Client: The target is a DUF4350 domain-containing protein from unclassified Theionarchaea, possibly just one domain of it. The site spans helices, neighbouring loops and a little strand.

Target sequence: MILFDESHNEFCSISGIKKRRTYTTWKERIEHHGLAHVRSRKAFKKQLKEVQVIIFAEPHSYFSLEETRALFDFVLQGKSLIFIGNHHNTPRYYSYGCNEILNVISNPFGIRFNTDEVVFSQGNAITTFADHPVCKNIDLLHYWRGCSLTLLRLRKSRTTEIAFGSRHDASEVYRKAPVVAAVYEGEGKIFCLGDSSVWADSREPLEDDNFLFAENVIQWALQ

Starting 90-residue minibinder: MVDEFEVEFWSGALDSPKVPKSAREKFRILVKAIIDKSNISKEEVLKISKEFSKEVKENVKIEEIIIAAKGILKLVAKVFPEIKEEIEKL

In silico complex, binder last:
């Protein structure tokens, strides 16, 4: 069973709420695996015992120490987390953005969502991917604007940099940095995505593999 | 012994553009002192703790970040009991 969290003021929603980034296509593709949905911290705490995968899509409320410890233990039990950030640490509701929030829960795993913007010069498409199960049959991902990732405890056998941006903050960075990464932590798994638009409902039909990628990520996270 | 998970949790909140760069540098020194005591004196730890606390109080308005700063200082007091009373006043 998979948990889509909406208890931390996430901007992304599977319920089709117009003032949020809607993930209804993602829900339709994923729900056959068993999908739980929570909008309160009380419900979130109850669901932690029953799920194997949790998704945090652009959260905008801080996690408590108790919640973060529970998530760390969740991963150490061989379960999986999916973190989805956005460009420029985008603030939605407060004077701070989702990447600051994610870094509270990702830092114990050696993962940082940077406060930058990755821009693709070739029409917002990623066509080059690492050799990893999440990339099976993926030829093209649309990626609009997002953040890069810093992997603070890089260990090659435990971390795969799945995909890269064309640049970071142009004034400060001269090399590619990952915008998608997969991490093993003990027997658990962590998937990191720097752009919350990748799995968002599209206004226009696009010929891409974005939702096949979502299925691949969920199948990998469930193993 | 110090809970490294708690150190990383507080550090995640403090490593934010909402915290002045000089305060971020100071909390990193305090974290290193918490993990590895061998290269810093208790007197220097106390001085840095006072400066860090002052900068946070003067410049940070986000409650969760202020709580993280106090969390780091509690860990300093645990590791350096000789300055505990002074740290607890911060």
């Amino acid at each position: 069973m998979i948990l889509f969290d909406e208890s931390h003021n996430e901007f992304c929603s599977i319920s089709g709420i117009k003032k949020r980034r809607t993930y209804t296509t993602w829900k339709e593709r994923i729900e056959h695996h068993g999908l739980a949905h929570v909008r309160s911290r009380k419900a979130f705490k109850k669901q932690l015992k029953e799920v194997q995968v949790i998704i945090f899509a652009e959260p905008h409320s801080y996690f408590s120490l108790e919640e973060t410890r529970a998530l760390f233990d969740f991963v150490l039990q061989g379960k999986s987390l999916i973190f989805i950030g956005n460009h420029h640490n985008t603030p939605r509701y407060y004077s701070y953005g989702c990447n600051e929030i994610l870094n509270v829960i990702s830092n114990p795993f050696g993962i940082r969502f940077n406060t930058d913007e990755v821009v693709f010069s070739q029409g917002n498409a990623i066509t080059t991917f690492a050799d990893h199960p999440v990339c099976k049959n993926i030829d093209l991902l649309h990626y609009w604007r997002g953040c890069s990732l810093t992997l603070l405890r890089l260990r090659k056998s435990r971390t795969t940099e799945i995909a890269f941006g064309s640049r970071h903050d142009a004034s400060e960075v001269y090399r590619k940095a990952p915008v998608v990464a997969a991490v093993y932590e003990g027997e658990g798994k962590i998937f990191c995505l720097g752009d919350s638009s990748v799995w968002a409902d599209s206004r226009e039909p696009l010929e891409d593999d974005n939702f096949l990628f979502a299925e691949n990520v969920i199948q990998w996270a469930l193993q | 012994m110090v809970d490294e998970f708690e150190v990383e949790f507080w550090s995640g909140a403090l490593d934010s553009p909402k915290v002045p760069k000089s305060a971020r540098e100071k909390f990193r020194i305090l974290v290193k002192a918490i993990i590895d005591k061998s290269n810093i004196s208790k007197e220097e730890v106390l001085k840095i703790s006072k400066e860090f606390s002052k900068e946070v109080k003067e410049n940070v308005k986000i409650e969760e970040i202020i709580i993280a700063a106090k969390g780091i200082l509690k860990l300093v007091a645990k590791v350096f009991p000789e300055i505990k009373e002074e740290i607890e006043k911060l």

How do they meet?

Consultant: Every structure and outcome here is a prediction, with no binding measurements behind it. In the binder's first helix, F5 and F9 lie against a patch formed by target L65, T68, F72, V104 and P108. In the following loop, binder D15 pairs with target R112, and binder K18 with target E100. Further along, binder I62 and E64 meet target Y62.

Client: Each design mutates the parent, the best binder so far. What does S16→Q do?

Consultant: It is predicted to destabilize the complex strongly. This loop serine hydrogen-bonds to target E100, whereas the glutamine design has no reliable placement. The longer side chain may not fit that spacing.

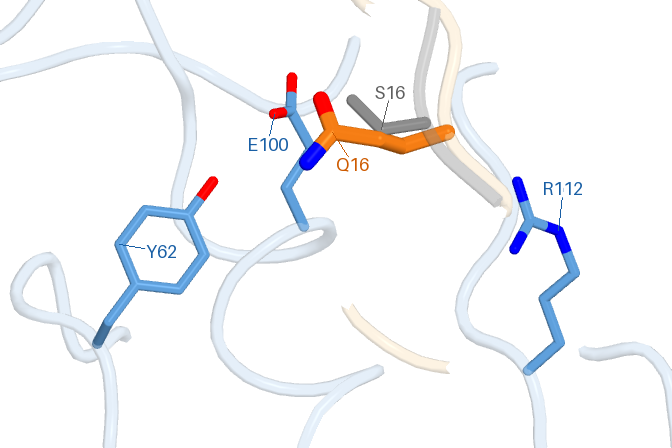
S16→Q overlaid on the parent's pose near target Y62, E100 and R112, with the old side chain gray, the new one orange and target residues blue. These views use one predicted model apiece and draw its polar contacts as dashes; only those that persist from model to model count as bonds in the text.

Client: What about F9→H?

Consultant: A large stabilization is predicted, and this becomes the parent. Phenylalanine rests on target S64, L65, T68 and V104. Histidine keeps the last three and adds hydrogen bonds to T68 and the V104 backbone, suggesting that this partly polar spot suits a ring that can also hydrogen-bond. The binder shifts too, and its W10 leaves target L65.

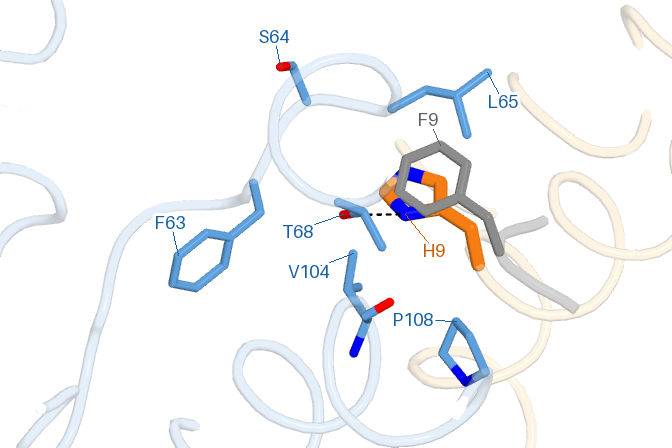
F9→H beside target S64, L65, T68 and V104.

Client: And E8→Y?

Consultant: That is predicted to destabilize the complex severely. This first-helix glutamate has a backbone hydrogen bond to target N107, touches P108 and forms a salt bridge with R153. Tyrosine leaves the binding mode uncertain; its bulk may be the problem.

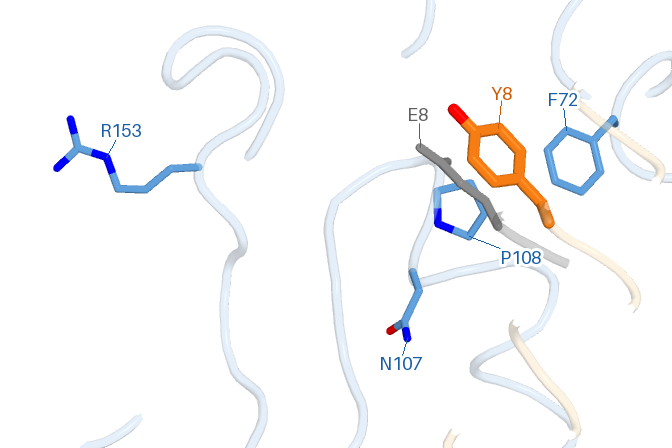
E8→Y near target F72, N107, P108 and R153.

Client: How does A13→N fare?

Consultant: The predicted complex is much less stable. Alanine, in the first helix, sits against target E100, and the asparagine design cannot be placed with confidence. There may be room for little beyond a methyl group.

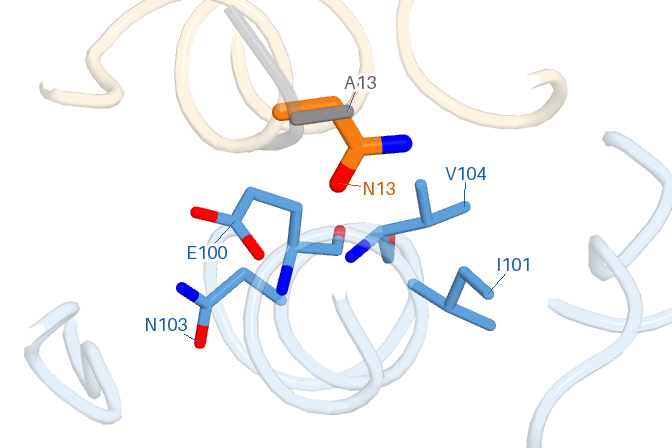
A13→N overlaid on the parent's pose, with target E100, I101, N103 and V104.

Client: What happens with G12→N?

Consultant: Strong destabilization is predicted. This first-helix glycine only grazes target E100, N103, V104 and N107. Asparagine yields no dependable pose, perhaps because the helix passes too close to the target to admit it.

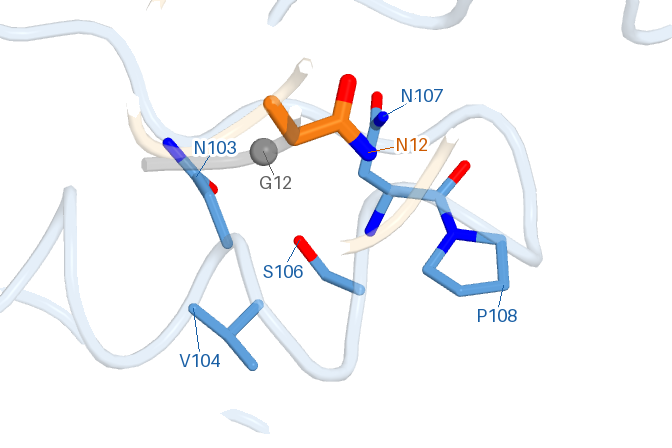
G12→N overlaid on the parent's pose, with target N103, V104 and N107.

Client: And E6→D together with K18→R?

Consultant: The pair is predicted to destabilize the complex greatly. Binder position 6, in the first helix, trades packing against target L65 for a salt bridge to R69. In the loop, arginine keeps lysine's salt bridge to target E100 but stops packing there, reaching Y96 and the S95 backbone instead. These plausible contacts don't explain the loss, and neither mutation can be singled out.

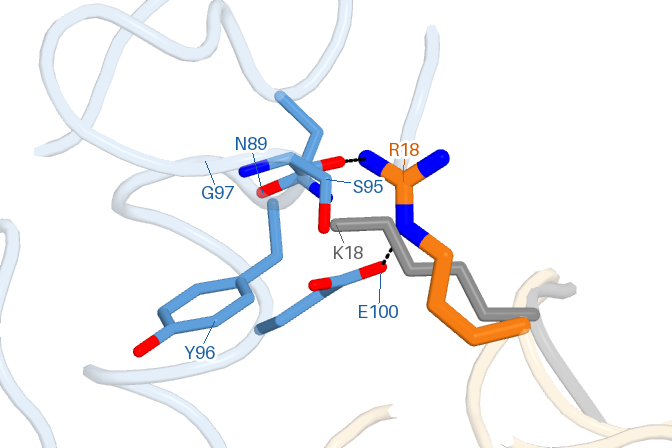
K18→R near target S95, Y96 and E100, with the parent overlaid on the new pose.

Client: What of H9→L with P17→Q?

Consultant: Predicted stability falls sharply. In the parent, H9 hydrogen-bonds to target T68 and V104, and loop residue P17 touches target T115; the new design has no trustworthy pose. Leucine's side chain cannot hydrogen-bond and glutamine lacks proline's rigidity, so either could contribute.

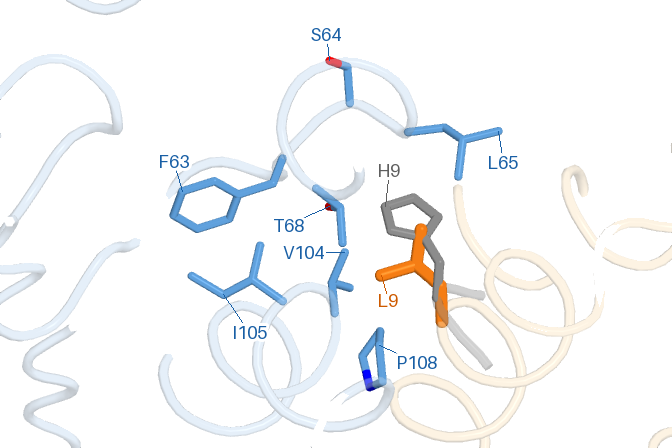
H9→L overlaid on the parent's pose, with target L65, T68 and V104.

Client: And E8→M with H9→T?

Consultant: Together they are predicted to destabilize the complex heavily. No clear arrangement replaces the parent's contacts. Methionine lacks the charge that pairs with target R153, and threonine may be too short to stand in for histidine at target T68 and V104, but their effects cannot be separated.

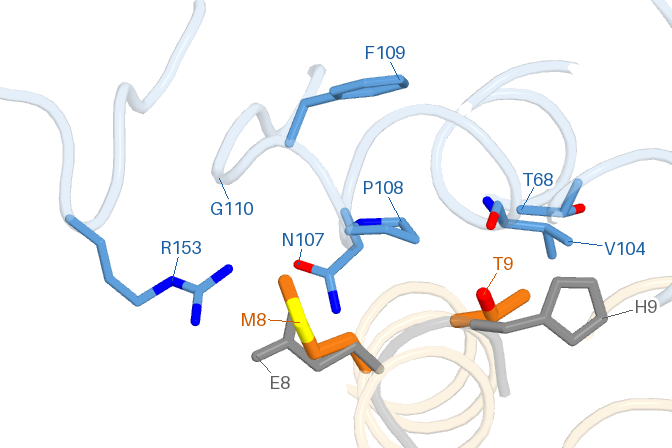
E8→M and H9→T overlaid on the parent's pose, with target T68, V104, P108 and R153.

Client: What does G12→L do?

Consultant: It brings a large predicted destabilization. Glycine's close approach to target N103, V104 and N107 gives way to an unresolved pose. Polar asparagine and nonpolar leucine fare alike here, which points to a lack of space.

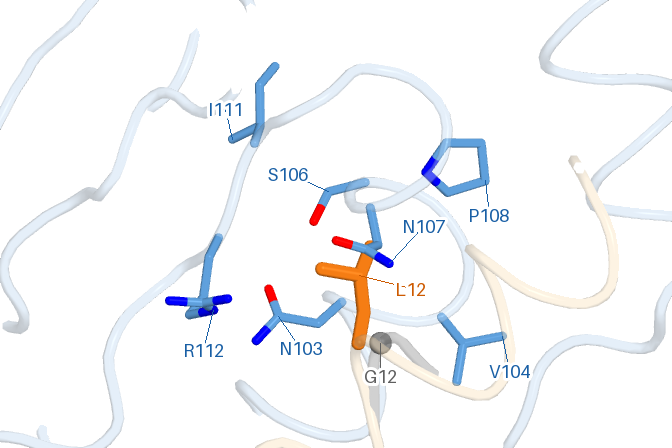
G12→L overlaid on the parent's pose, with target N103, V104, S106 and N107.

Client: How about E8→G?

Consultant: This is predicted to stabilize the complex, and it joins F9→H in the parent. Glycine gives up the bonds to target N107 and R153, merely brushing N103, V104, N107 and P108. The binder shifts: its E4 pairs with target R155 and its H9 reaches target S64, though its F5 leaves target P108. Removing the side chain may let the helix settle more favorably.

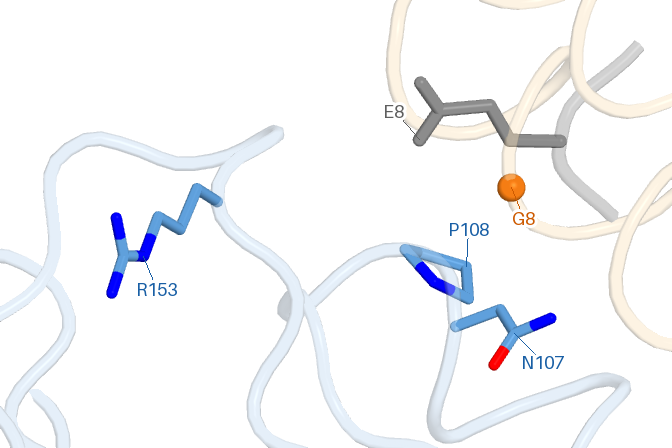
E8→G beside target N107, P108 and R153.

Client: And H9→Y with D15→H?

Consultant: The prediction is a destabilized complex. Tyrosine keeps histidine's packing but exchanges the hydrogen bond to target T68 for bonds to the F63 and L65 backbone. At binder loop position 15, histidine still touches target R112, with a hydrogen bond replacing the salt bridge. Either exchange could be the cost.

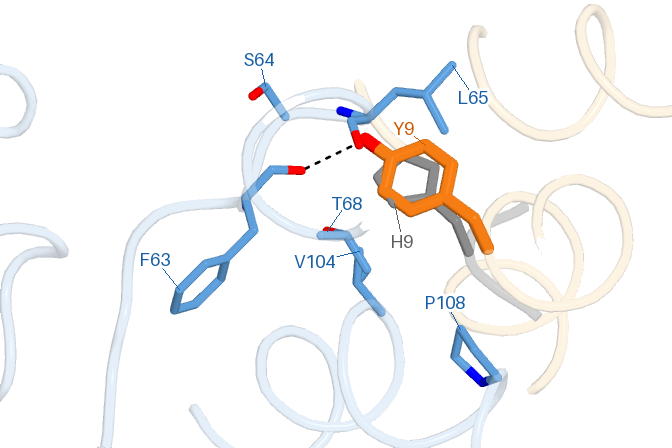
H9→Y among target F63, L65, T68 and V104.

Client: What comes of I65→L?

Consultant: Predicted stability is essentially unchanged, so the parent stays. In the fourth helix, both isomers only skim target Y62, which probably leaves their shape little to influence.

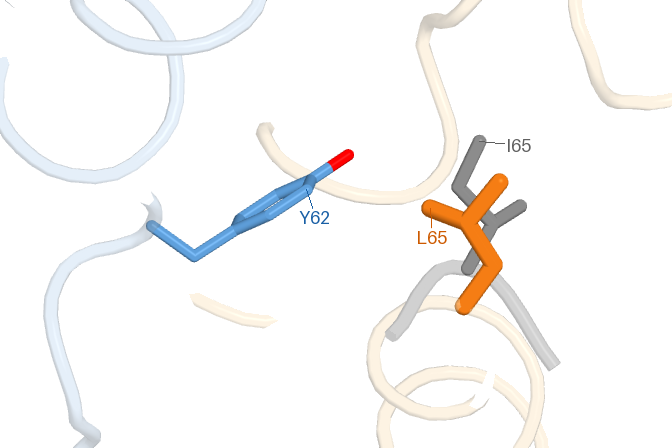
I65→L beside target Y62.

Client: And R28→N?

Consultant: It is predicted to be about neutral and is not carried forward. This second-helix arginine lies near target R112, another positive charge, while asparagine makes no lasting contact. Binder P17 also loses target T115. The repulsion may be weak, or its relief offset.

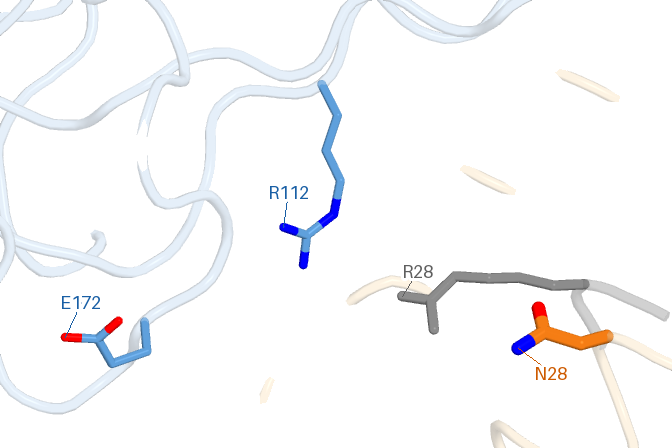
R28→N with target R112 and E172.

Client: What about F5→A?

Consultant: The mutation is predicted to destabilize the complex substantially. The first-helix ring spans target L65, T68, R69 and F72, while alanine reaches only R69 and F72. Binder E6 gains a salt bridge to target R69, apparently too little to make up for the lost nonpolar coverage.

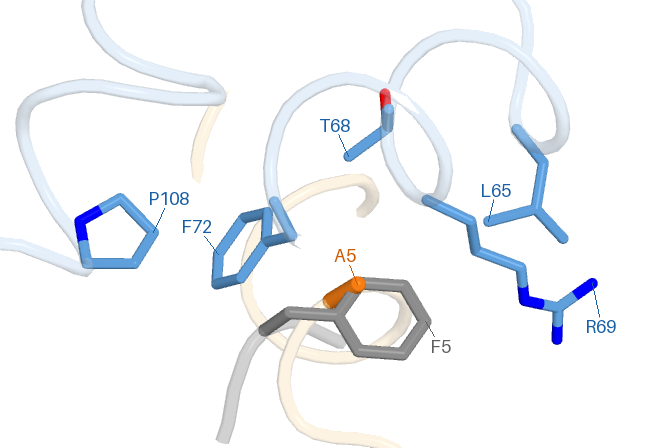
F5→A against target L65, T68, R69 and F72.

Client: How do G8→F and S11→A fare together?

Consultant: They are predicted to destabilize the complex. Where glycine makes only glancing contact, phenylalanine presses on target N107, P108, L154 and R155. Binder position 11, in the same helix, hardly meets target N107 before or after. The ring may hinder close seating, as suspected for tyrosine, but this design doesn't isolate it.

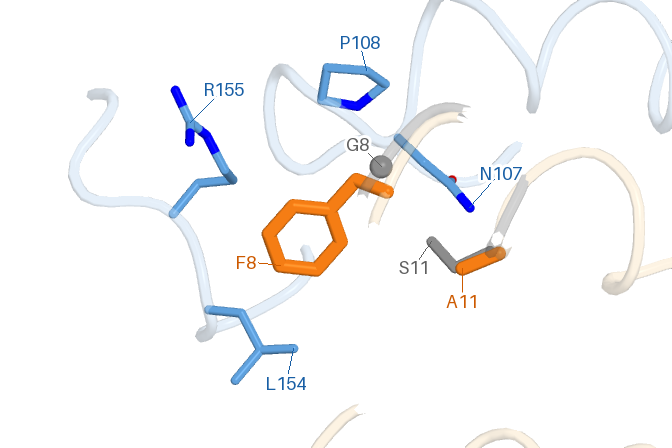
G8→F and S11→A near target N107, P108, L154 and R155.

Client: And H9→N?

Consultant: A steep loss of stability is predicted. Histidine lies against target S64, L65, T68 and V104 and hydrogen-bonds to T68; asparagine gives no convincing pose. Since asparagine can also hydrogen-bond, the ring's shape and packing probably matter too.

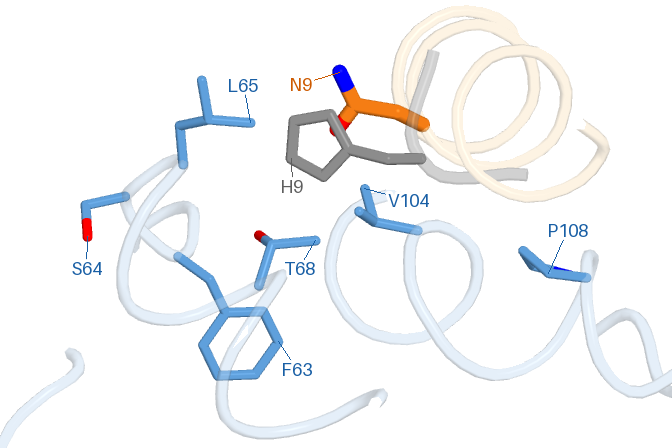
H9→N with target S64, L65, T68 and V104.

Client: What about E55→L with I62→D?

Consultant: This pair is predicted to stabilize the complex, and both are kept. Position 55, in the third helix, has no persistent target contact either way. At loop position 62, aspartate retains isoleucine's packing against target Y96 and adds a hydrogen bond, a natural match for a tyrosine hydroxyl. Binder E4 switches from target R155 to K156, and binder D15 gains a hydrogen bond to target N107. I62→D offers the more visible explanation, but E55→L could contribute indirectly.

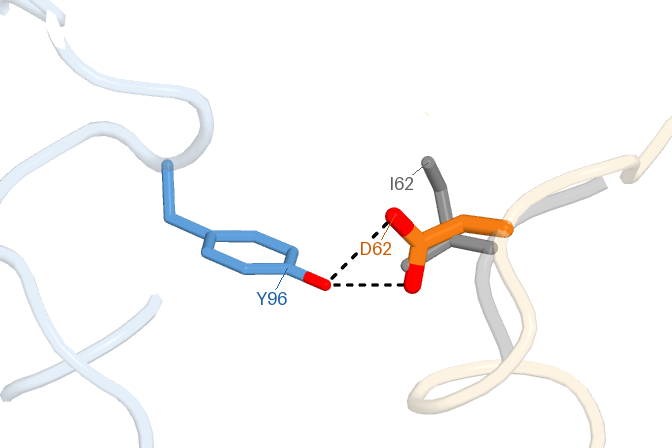
I62→D beside target Y96.

Client: Which design is best overall?

Consultant: The one carrying E8→G, F9→H, E55→L and I62→D. Its complex is predicted to be far more stable than the starting one, and its interface is modelled with confidence.

Its sequence: MVDEFEVGHWSGALDSPKVPKSAREKFRILVKAIIDKSNISKEEVLKISKEFSKLVKENVKDEEIIIAAKGILKLVAKVFPEIKEEIEKL

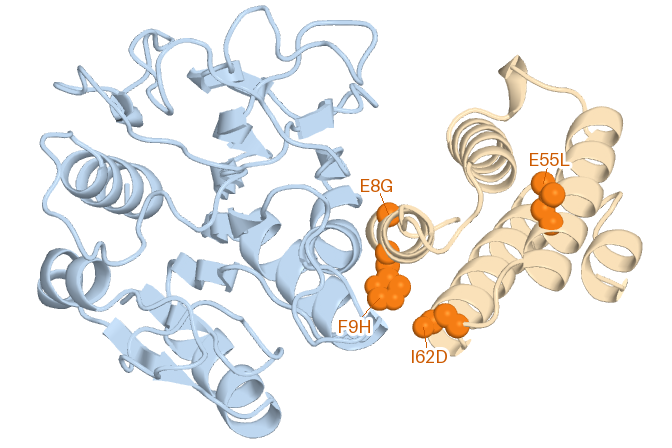
The whole final complex, with the target pale blue, the binder pale orange and side chains that differ from the start as orange spheres.

Client: So what does this target want from a binder?

Consultant: The predictions favor a closely seated first helix. It carries a large nonpolar side chain, F5, across target L65, T68, R69 and F72, and a compact hydrogen-bonding ring, H9, at target T68 and V104. Binder positions 8, 12 and 13 do best small, as glycine, glycine and alanine.

Around that helix, the favored design supplies polar partners: acidic E4 and D15 for target K156 and R112, a short S16 and a positive K18 for target E100, and an acceptor, D62, for target Y96. Of these, only S16 is supported by a single mutation.

The predictions argue against adding bulk at binder positions 8, 12 and 13, lengthening S16, trimming F5 or replacing H9. They also caution against judging a mutation by its new contacts alone, since giving up a salt bridge can come out ahead.